User: What is the target, and where does the binder sit?

Expert: It is a DUF7673 domain-containing protein from Caulobacter, possibly just one domain of it. The binder, a nanobody, sits against a mostly helical surface with adjoining loops. All structures and outcomes here are computed, with nothing measured in an assay.

User: These are the sequences, each numbered sequentially rather than by an antibody scheme.

Target: MCVIARDLNESDSAMPMDEETQIALSRLVALAMDDTGASKAAADFLLAWWNAGDLGGFDLTQLWLLDDLAAGDMIQVFAFVARNNVYPDVVMDRAEIEALVRRWRPDQALAD

Starting nanobody: EVQLVESGGGLVQAGGSLRLSCVASGITIENNAIAWYRQPPGNERDWVATIVEEHTYYADSVKGRFTVSRDNAKNTLYLQMNSLEPEDTATYYCWDQLNRIWGQGTLVTVSS

Computed backbone of the complex, before any changes:
Amino acid sequence: MCVIARDLNESDSAMPMDEETQIALSRLVALAMDDTGASKAAADFLLAWWNAGDLGGFDLTQLWLLDDLAAGDMIQVFAFVARNNVYPDVVMDRAEIEALVRRWRPDQALAD
Amino acid sequence: EVQLVESGGGLVQAGGSLRLSCVASGITIENNAIAWYRQPPGNERDWVATIVEEHTYYADSVKGRFTVSRDNAKNTLYLQMNSLEPEDTATYYCWDQLNRIWGQGTLVTVSS
């Protein structure tokens, strides 16, 4: 393991995700709102990050549905998730997450 | 200091058109992921359209009728709404995912 310490000058209270990763996440969110197989893969990834127990996990073979741009975006966000113990509502708005649930998990959105 | 301000809403007859503007101040919106959401009376805020870099995405209910665009020189996002229907009646919000800010909204009422 590299002994170089974590960068203590980063402001964890100001912005937990860098701009390049936020743009990658934004593309994945927009893709997830569409109706293709790639859209389903992006949505399954984001919803698994939010609540895999209720909304399902992510099947890694769904990566095969992504073009190079989308796959690169997912890899970049996955690296963020691997290094930061935060849920998507820290870096996305709840309305975005709720729209994804309504689109891809309608039984969960209609639970009442 | 950082804010988004929507304008251009109003009352329009079914079949008509409106152009909404979202003017950003305190930030630049070039390359940001910016979306339009709408909240019908008594309902949840729901996704309408997103622009991220050069890519645009639309909800099925507005495809072919609405067009999102960006004028970087004016730091402004537009939503051109054509063939309006009473079901399009809502308060329309712009959302900047990078800066995590909502505008205050502009009301669109479509009368039959």

Every edit is to the nanobody. In CDR2, Tyr57 rests on target Ala30. Would Tyr57Ile improve predicted binding?

Expert: Yes, greatly, and it becomes the best design so far. The pose shifts: Ile57 lies against target Met33 and Asp34, and binder Asp60 loses its repulsive approach to target Asp35. The gain may reflect this reseating as much as isoleucine's greasy contact with methionine.

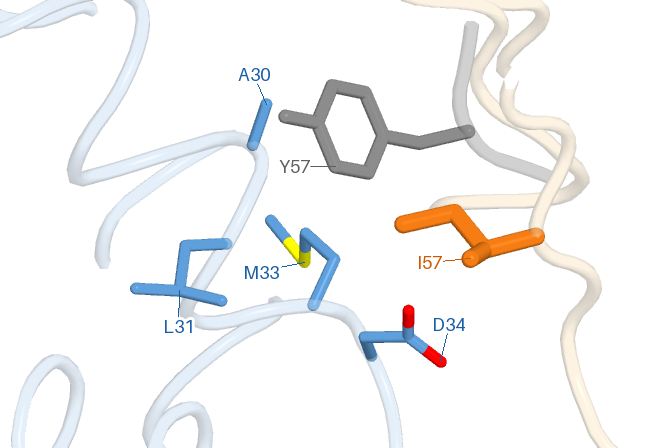
Tyr57Ile near target Ala30, Met33 and Asp34, with the old side chain gray, the new one orange and target residues blue. In every panel, a dashed line is a polar contact in that particular model; the text follows the consensus of the predictions, so the two can differ.

User: Val52 in CDR2 now touches target Ala30. What is the forecast for Val52Phe?

Expert: Probably much weaker engagement. Phe52 still touches Ala30, so the contacts don't explain the drop.

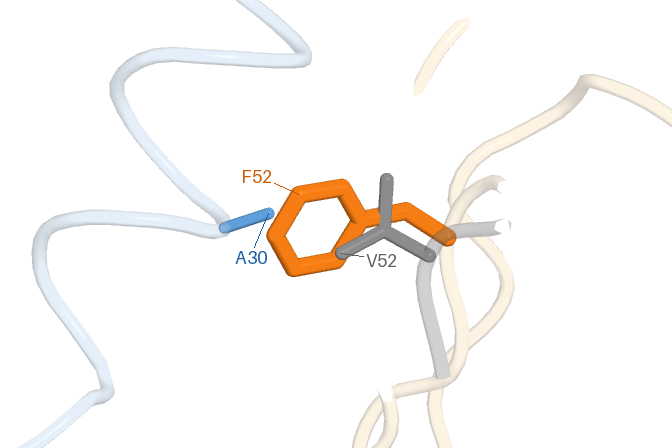
Val52Phe beside target Ala30.

User: Gln97 in CDR3 hydrogen-bonds to the backbone of target Ser26. How does Gln97Arg compare with the best design so far?

Expert: Far behind in predicted binding. Yet Arg97 forms a salt bridge with target Glu96 and hydrogen-bonds to Gln22, Ser26 and the Val91 backbone. Binder Arg100 loses its packing on Val91, but that hardly explains so large a loss.

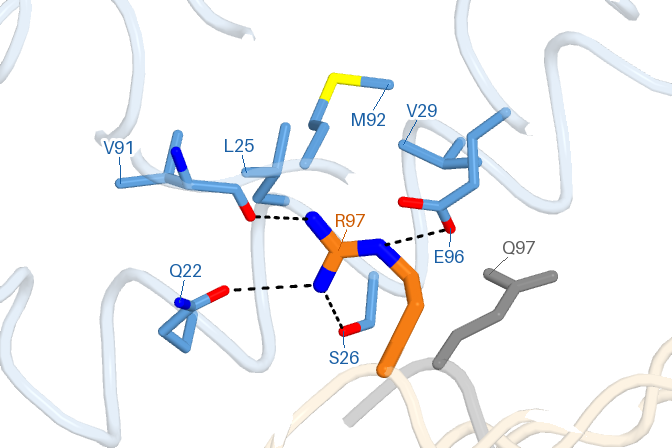
Gln97Arg among target Gln22, Ser26, Val91 and Glu96.

User: Claim: Gln97Glu, replacing that same Ser26 partner, leaves predicted binding about equal. True or false?

Expert: False; it is predicted to bind far worse. Glu97 touches target Ser26 and Val29, but loses the hydrogen bond and sits near target Glu96, where like charges probably repel.

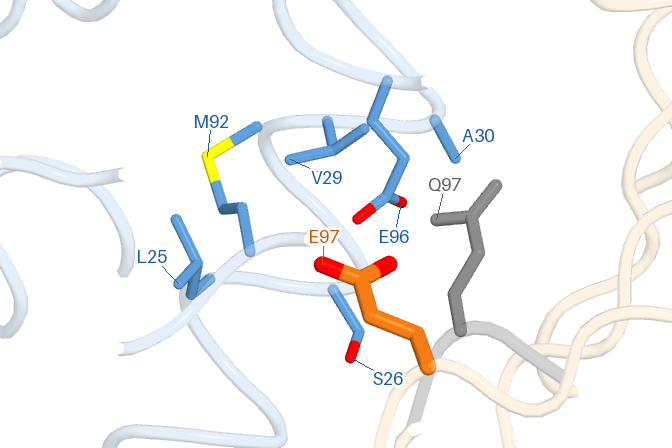
Gln97Glu near target Ser26, Val29 and Glu96.

User: Thr50 in CDR2 only grazes target Ala30. Would Thr50Tyr be a predicted improvement?

Expert: No, a large setback. Tyr50 covers target Val29, Ala30 and Met33 and hydrogen-bonds to Glu96. However, binder Ile57 leaves Met33 and binder Gln97 loses its hydrogen bond, suggesting the ring displaces its neighbours.

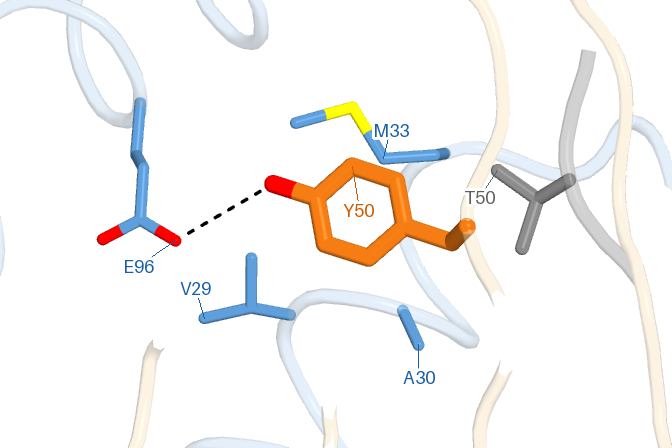
Tyr replacing Thr50 near target Val29, Ala30, Met33 and Glu96.

User: This round combines Asn32Ser, Val52Phe and Gln97Arg. Asn32 in CDR1 has no steady contact, while Val52 and Gln97 meet target Ala30 and Ser26. What do you expect?

Expert: Probably no real change in engagement, so the Tyr57Ile design stays. Ser32 makes no steady contact either. Phe52 now lies on target Ser26 and Arg27, Arg97 pairs with Glu96, and binder Glu53 pairs with Arg27. Two edits that hurt separately may accommodate each other, though Ser32's part is unresolved.

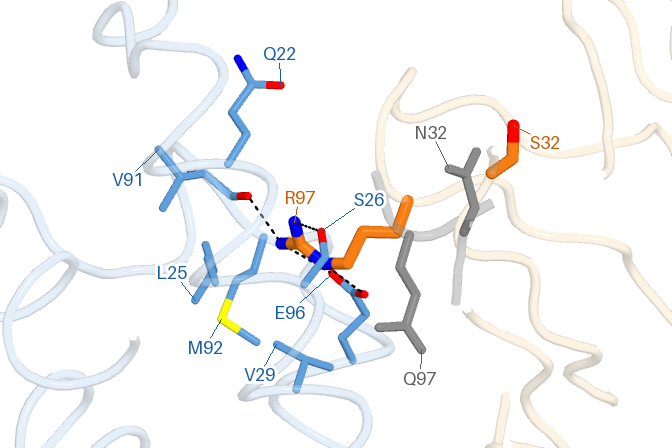
Gln97Arg and Asn32Ser, with target Ser26, Val91 and Glu96.

User: Ala33 in CDR1 brushes target Ser26 and Ala30. How does Ala33Val stack up?

Expert: Far behind, by prediction. Val33 presses on Ser26 and the pose shifts, separating binder Val52 from Ala30 and breaking binder Arg100's hydrogen bond to target Val90. There may be little spare room here.

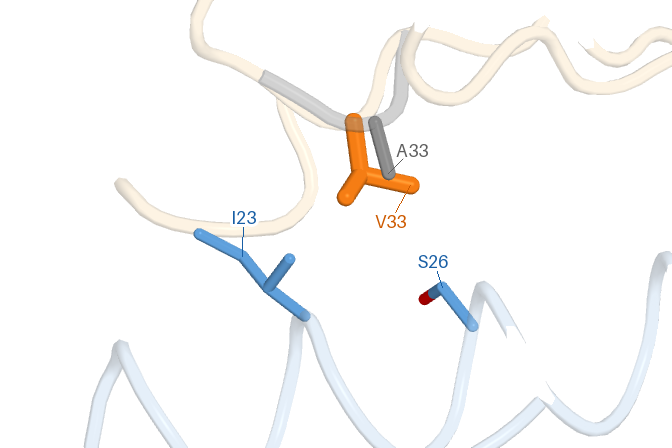
Ala33Val near target Ile23 and Ser26, with the old binder laid onto the new pose.

User: Take Gln97Arg, Leu98Phe and Arg100Lys, all in CDR3. Gln97 bonds to target Ser26, Leu98 touches Gln22 and Ile23, and Arg100 contacts Met15, Val91 and the Val90 backbone. Is it true that predicted binding stays level?

Expert: False; it is far worse. No reliable pose emerges, so there are no contacts to interpret, and blame can't be assigned to one edit.

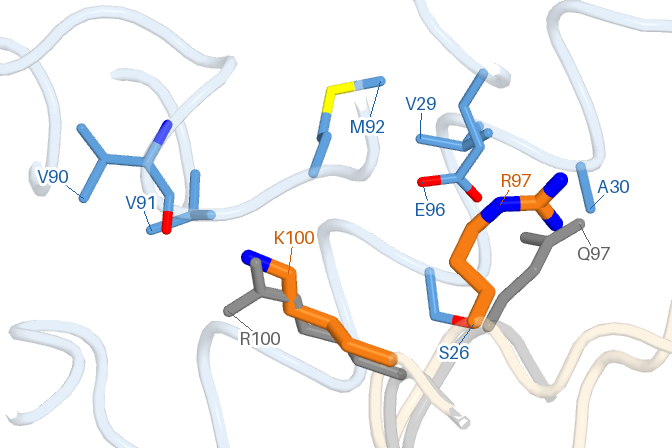
Arg100Lys and Gln97Arg laid onto the earlier pose, near target Ser26, Val90 and Glu96.

User: Ala33 skims target Ser26 and Ala30, Ile57 meets Met33 and Asp34, and Leu98 meets Gln22 and Ile23. Would Ala33Pro, Ile57Leu and Leu98Ile together improve the prediction?

Expert: No, they set it far back. Pro33 sits on Ser26, Leu57 keeps only Asp34, and Ile98 keeps only Ile23. Thinner packing could be responsible, but the edits aren't separated.

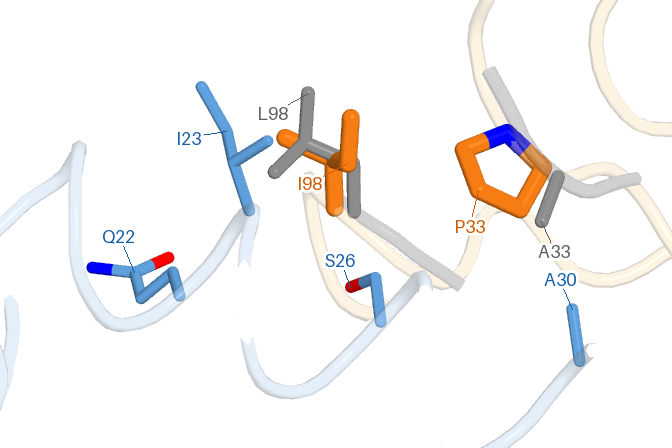
Leu98Ile and Ala33Pro near target Gln22, Ile23, Ser26 and Ala30.

User: Thr56 in CDR2 has no steady contact, and Ile57 and Leu98 have the partners just described. What should Thr56Ile, Ile57Tyr and Leu98Ile do?

Expert: Probably weaken engagement greatly. Ile56 finds no lasting partner, Tyr57 touches target Ala30 and Leu31, and Ile98 touches Glu19, Gln22 and Ile23. The pose shifts and binder Lys63 loses a salt bridge with target Asp35, perhaps undoing the first round's reseating.

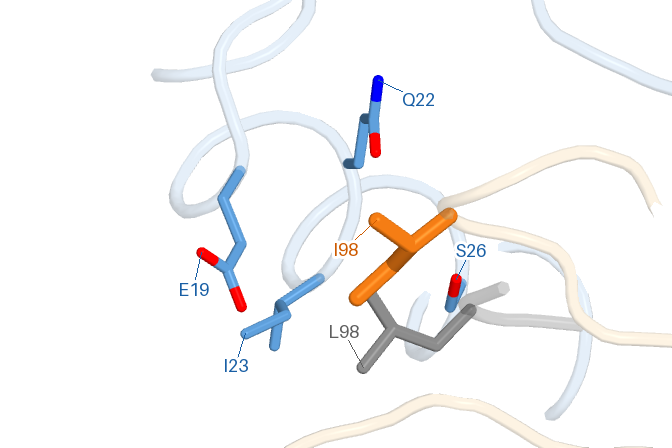
Leu98Ile near target Glu19, Gln22 and Ile23.

User: Gln97Ala removes the side chain bonded to target Ser26. Where does it stand?

Expert: Far behind in the prediction, with no dependable pose. Alanine presumably lacks the reach and polarity this position needs.

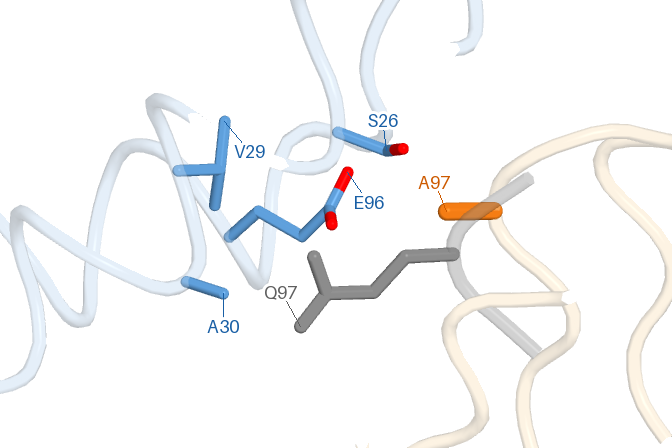
Gln97Ala near target Ser26, Val29 and Glu96.

User: Claim: Leu98Ile alone, where leucine touches target Gln22 and Ile23, makes no predicted difference. True or false?

Expert: False; it is predicted to bind worse, though less severely than the combinations containing it. Ile98 keeps Ile23 but loses Gln22, so its shape may fit less well.

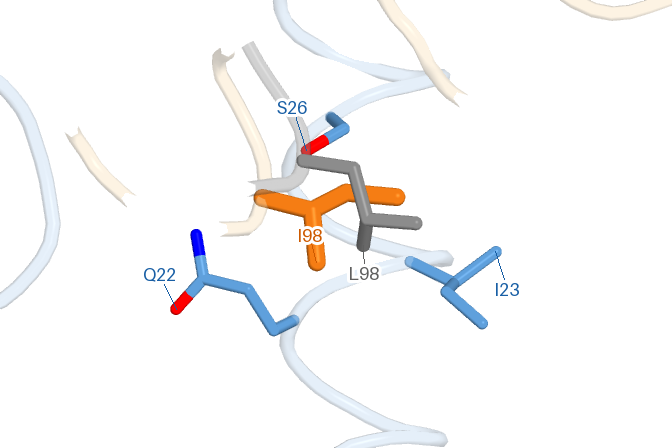
Leu98Ile beside target Gln22, Ile23 and Ser26.

User: Val52 touches target Ala30, Ile57 touches Met33 and Asp34, and Gln97 bonds to Ser26. Would Val52Phe, Ile57Tyr and Gln97Arg improve on the best design so far?

Expert: Yes, a predicted improvement, and all three carry forward. Phe52 lies on target Ser26 and Arg27, and Tyr57 on Ala30 and Asp34. Arg97 pairs with Glu96 and hydrogen-bonds to Ser26 and the Val91 backbone. Binder Glu44 and Glu53 gain salt bridges with target Arg102 and Arg27. Since Phe52 and Arg97 each hurt alone beside Ile57, their value seems to depend on their neighbours.

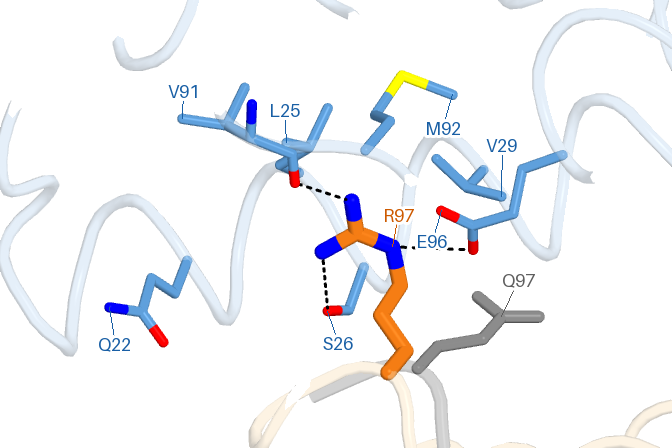
Gln97Arg among target Leu25, Ser26, Val91 and Glu96.

User: Phe52 now covers target Ser26 and Arg27, Glu53 pairs with Arg27, and Leu98 touches Gln22. Predict the effect of Phe52Tyr, Glu53Ser and Leu98Val.

Expert: Probably much weaker engagement, and the pose is uncertain. Serine cannot keep the Arg27 salt bridge, which may matter, but any of the three could contribute.

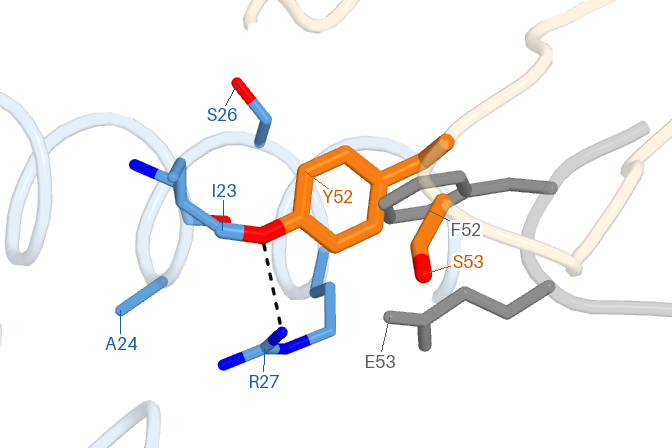
Phe52Tyr and Glu53Ser near target Ile23, Ser26 and Arg27.

User: How does Leu98Thr compare, replacing the leucine against target Gln22?

Expert: It comes out ahead in predicted binding and becomes the best design so far. Thr98 only brushes Gln22, while binder Lys63 gains a salt bridge with target Asp34. A small polar residue may suit this spot, though the local contacts don't establish why.

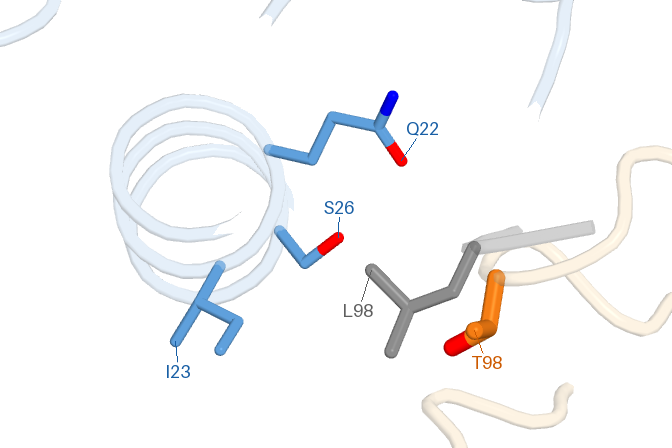
Leu98Thr near target Gln22, Ile23 and Ser26.

User: Phe52 rests on target Ser26 and Arg27, Arg97 reaches Val91 and Glu96, and Thr98 grazes Gln22. Claim: Phe52Val, Arg97Ser and Thr98Leu leave predicted binding about equal.

Expert: False; the prediction is far worse. Val52 keeps only Arg27, Leu98 touches target Glu19 and Gln22, and Ser97 bonds only to Ser26. Losing the reach to Val91 and Glu96 plausibly contributes, though no edit is isolated.

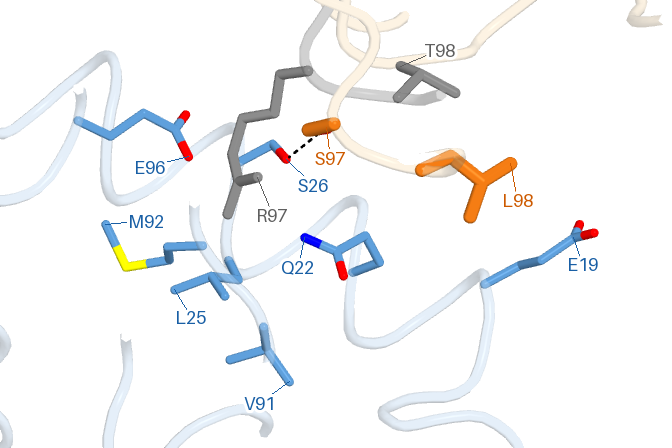
Arg97Ser and Thr98Leu near target Gln22, Ser26, Val91 and Glu96.

User: Ala33 skims target Ser26, Tyr57 touches Ala30 and Asp34, and Arg100 contacts Val91 and the Val90 backbone. Would Ala33Arg, Tyr57Ala and Arg100Asn improve the prediction?

Expert: No, a large setback, without a trustworthy pose. Crowding at binder position 33 and lost contacts at 57 and 100 are all possible causes.

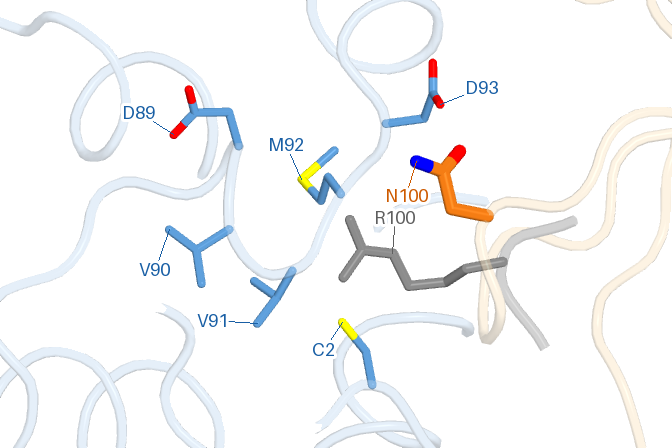
Arg100Asn laid onto the earlier pose, near target Val90, Val91 and Met92.

User: Which design is best overall?

Expert: The one carrying Val52Phe, Gln97Arg and Leu98Thr relative to the start, with Tyr57 restored. It is predicted to bind far better than the starting nanobody, with a confidently modelled interface.

Final nanobody: EVQLVESGGGLVQAGGSLRLSCVASGITIENNAIAWYRQPPGNERDWVATIFEEHTYYADSVKGRFTVSRDNAKNTLYLQMNSLEPEDTATYYCWDRTNRIWGQGTLVTVSS

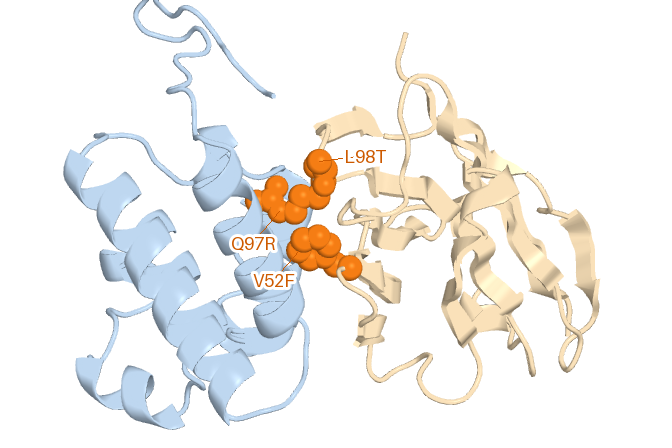
The final complex, target pale blue and binder pale orange, with side chains that differ from the start as orange spheres.

User: So what does this target want from a binder?

Expert: The predictions favor a long, positive side chain at binder position 97, reaching target Ser26, Val91 and Glu96, together with phenylalanine at 52 over Ser26 and Arg27. That pair does best alongside Tyr57, with small, polar threonine at 98.

The modelled interface also rests on unchanged residues, though these were not tested singly. Binder Glu53 pairs with target Arg27, Glu44 and Asp46 with Arg102, and Lys63 with Asp34 and Asp35. Binder Arg100 bonds to the target's Val90 backbone, Trp47 covers Met33, and Trp95 and Trp102 lie against Asp93.

The predictions argue against acidic or short side chains at binder position 97, added bulk at 33 or 50, and isoleucine at 98. They also warn against adding Phe52 or Arg97 alone beside Ile57, and against assuming that more contacts mean a better design.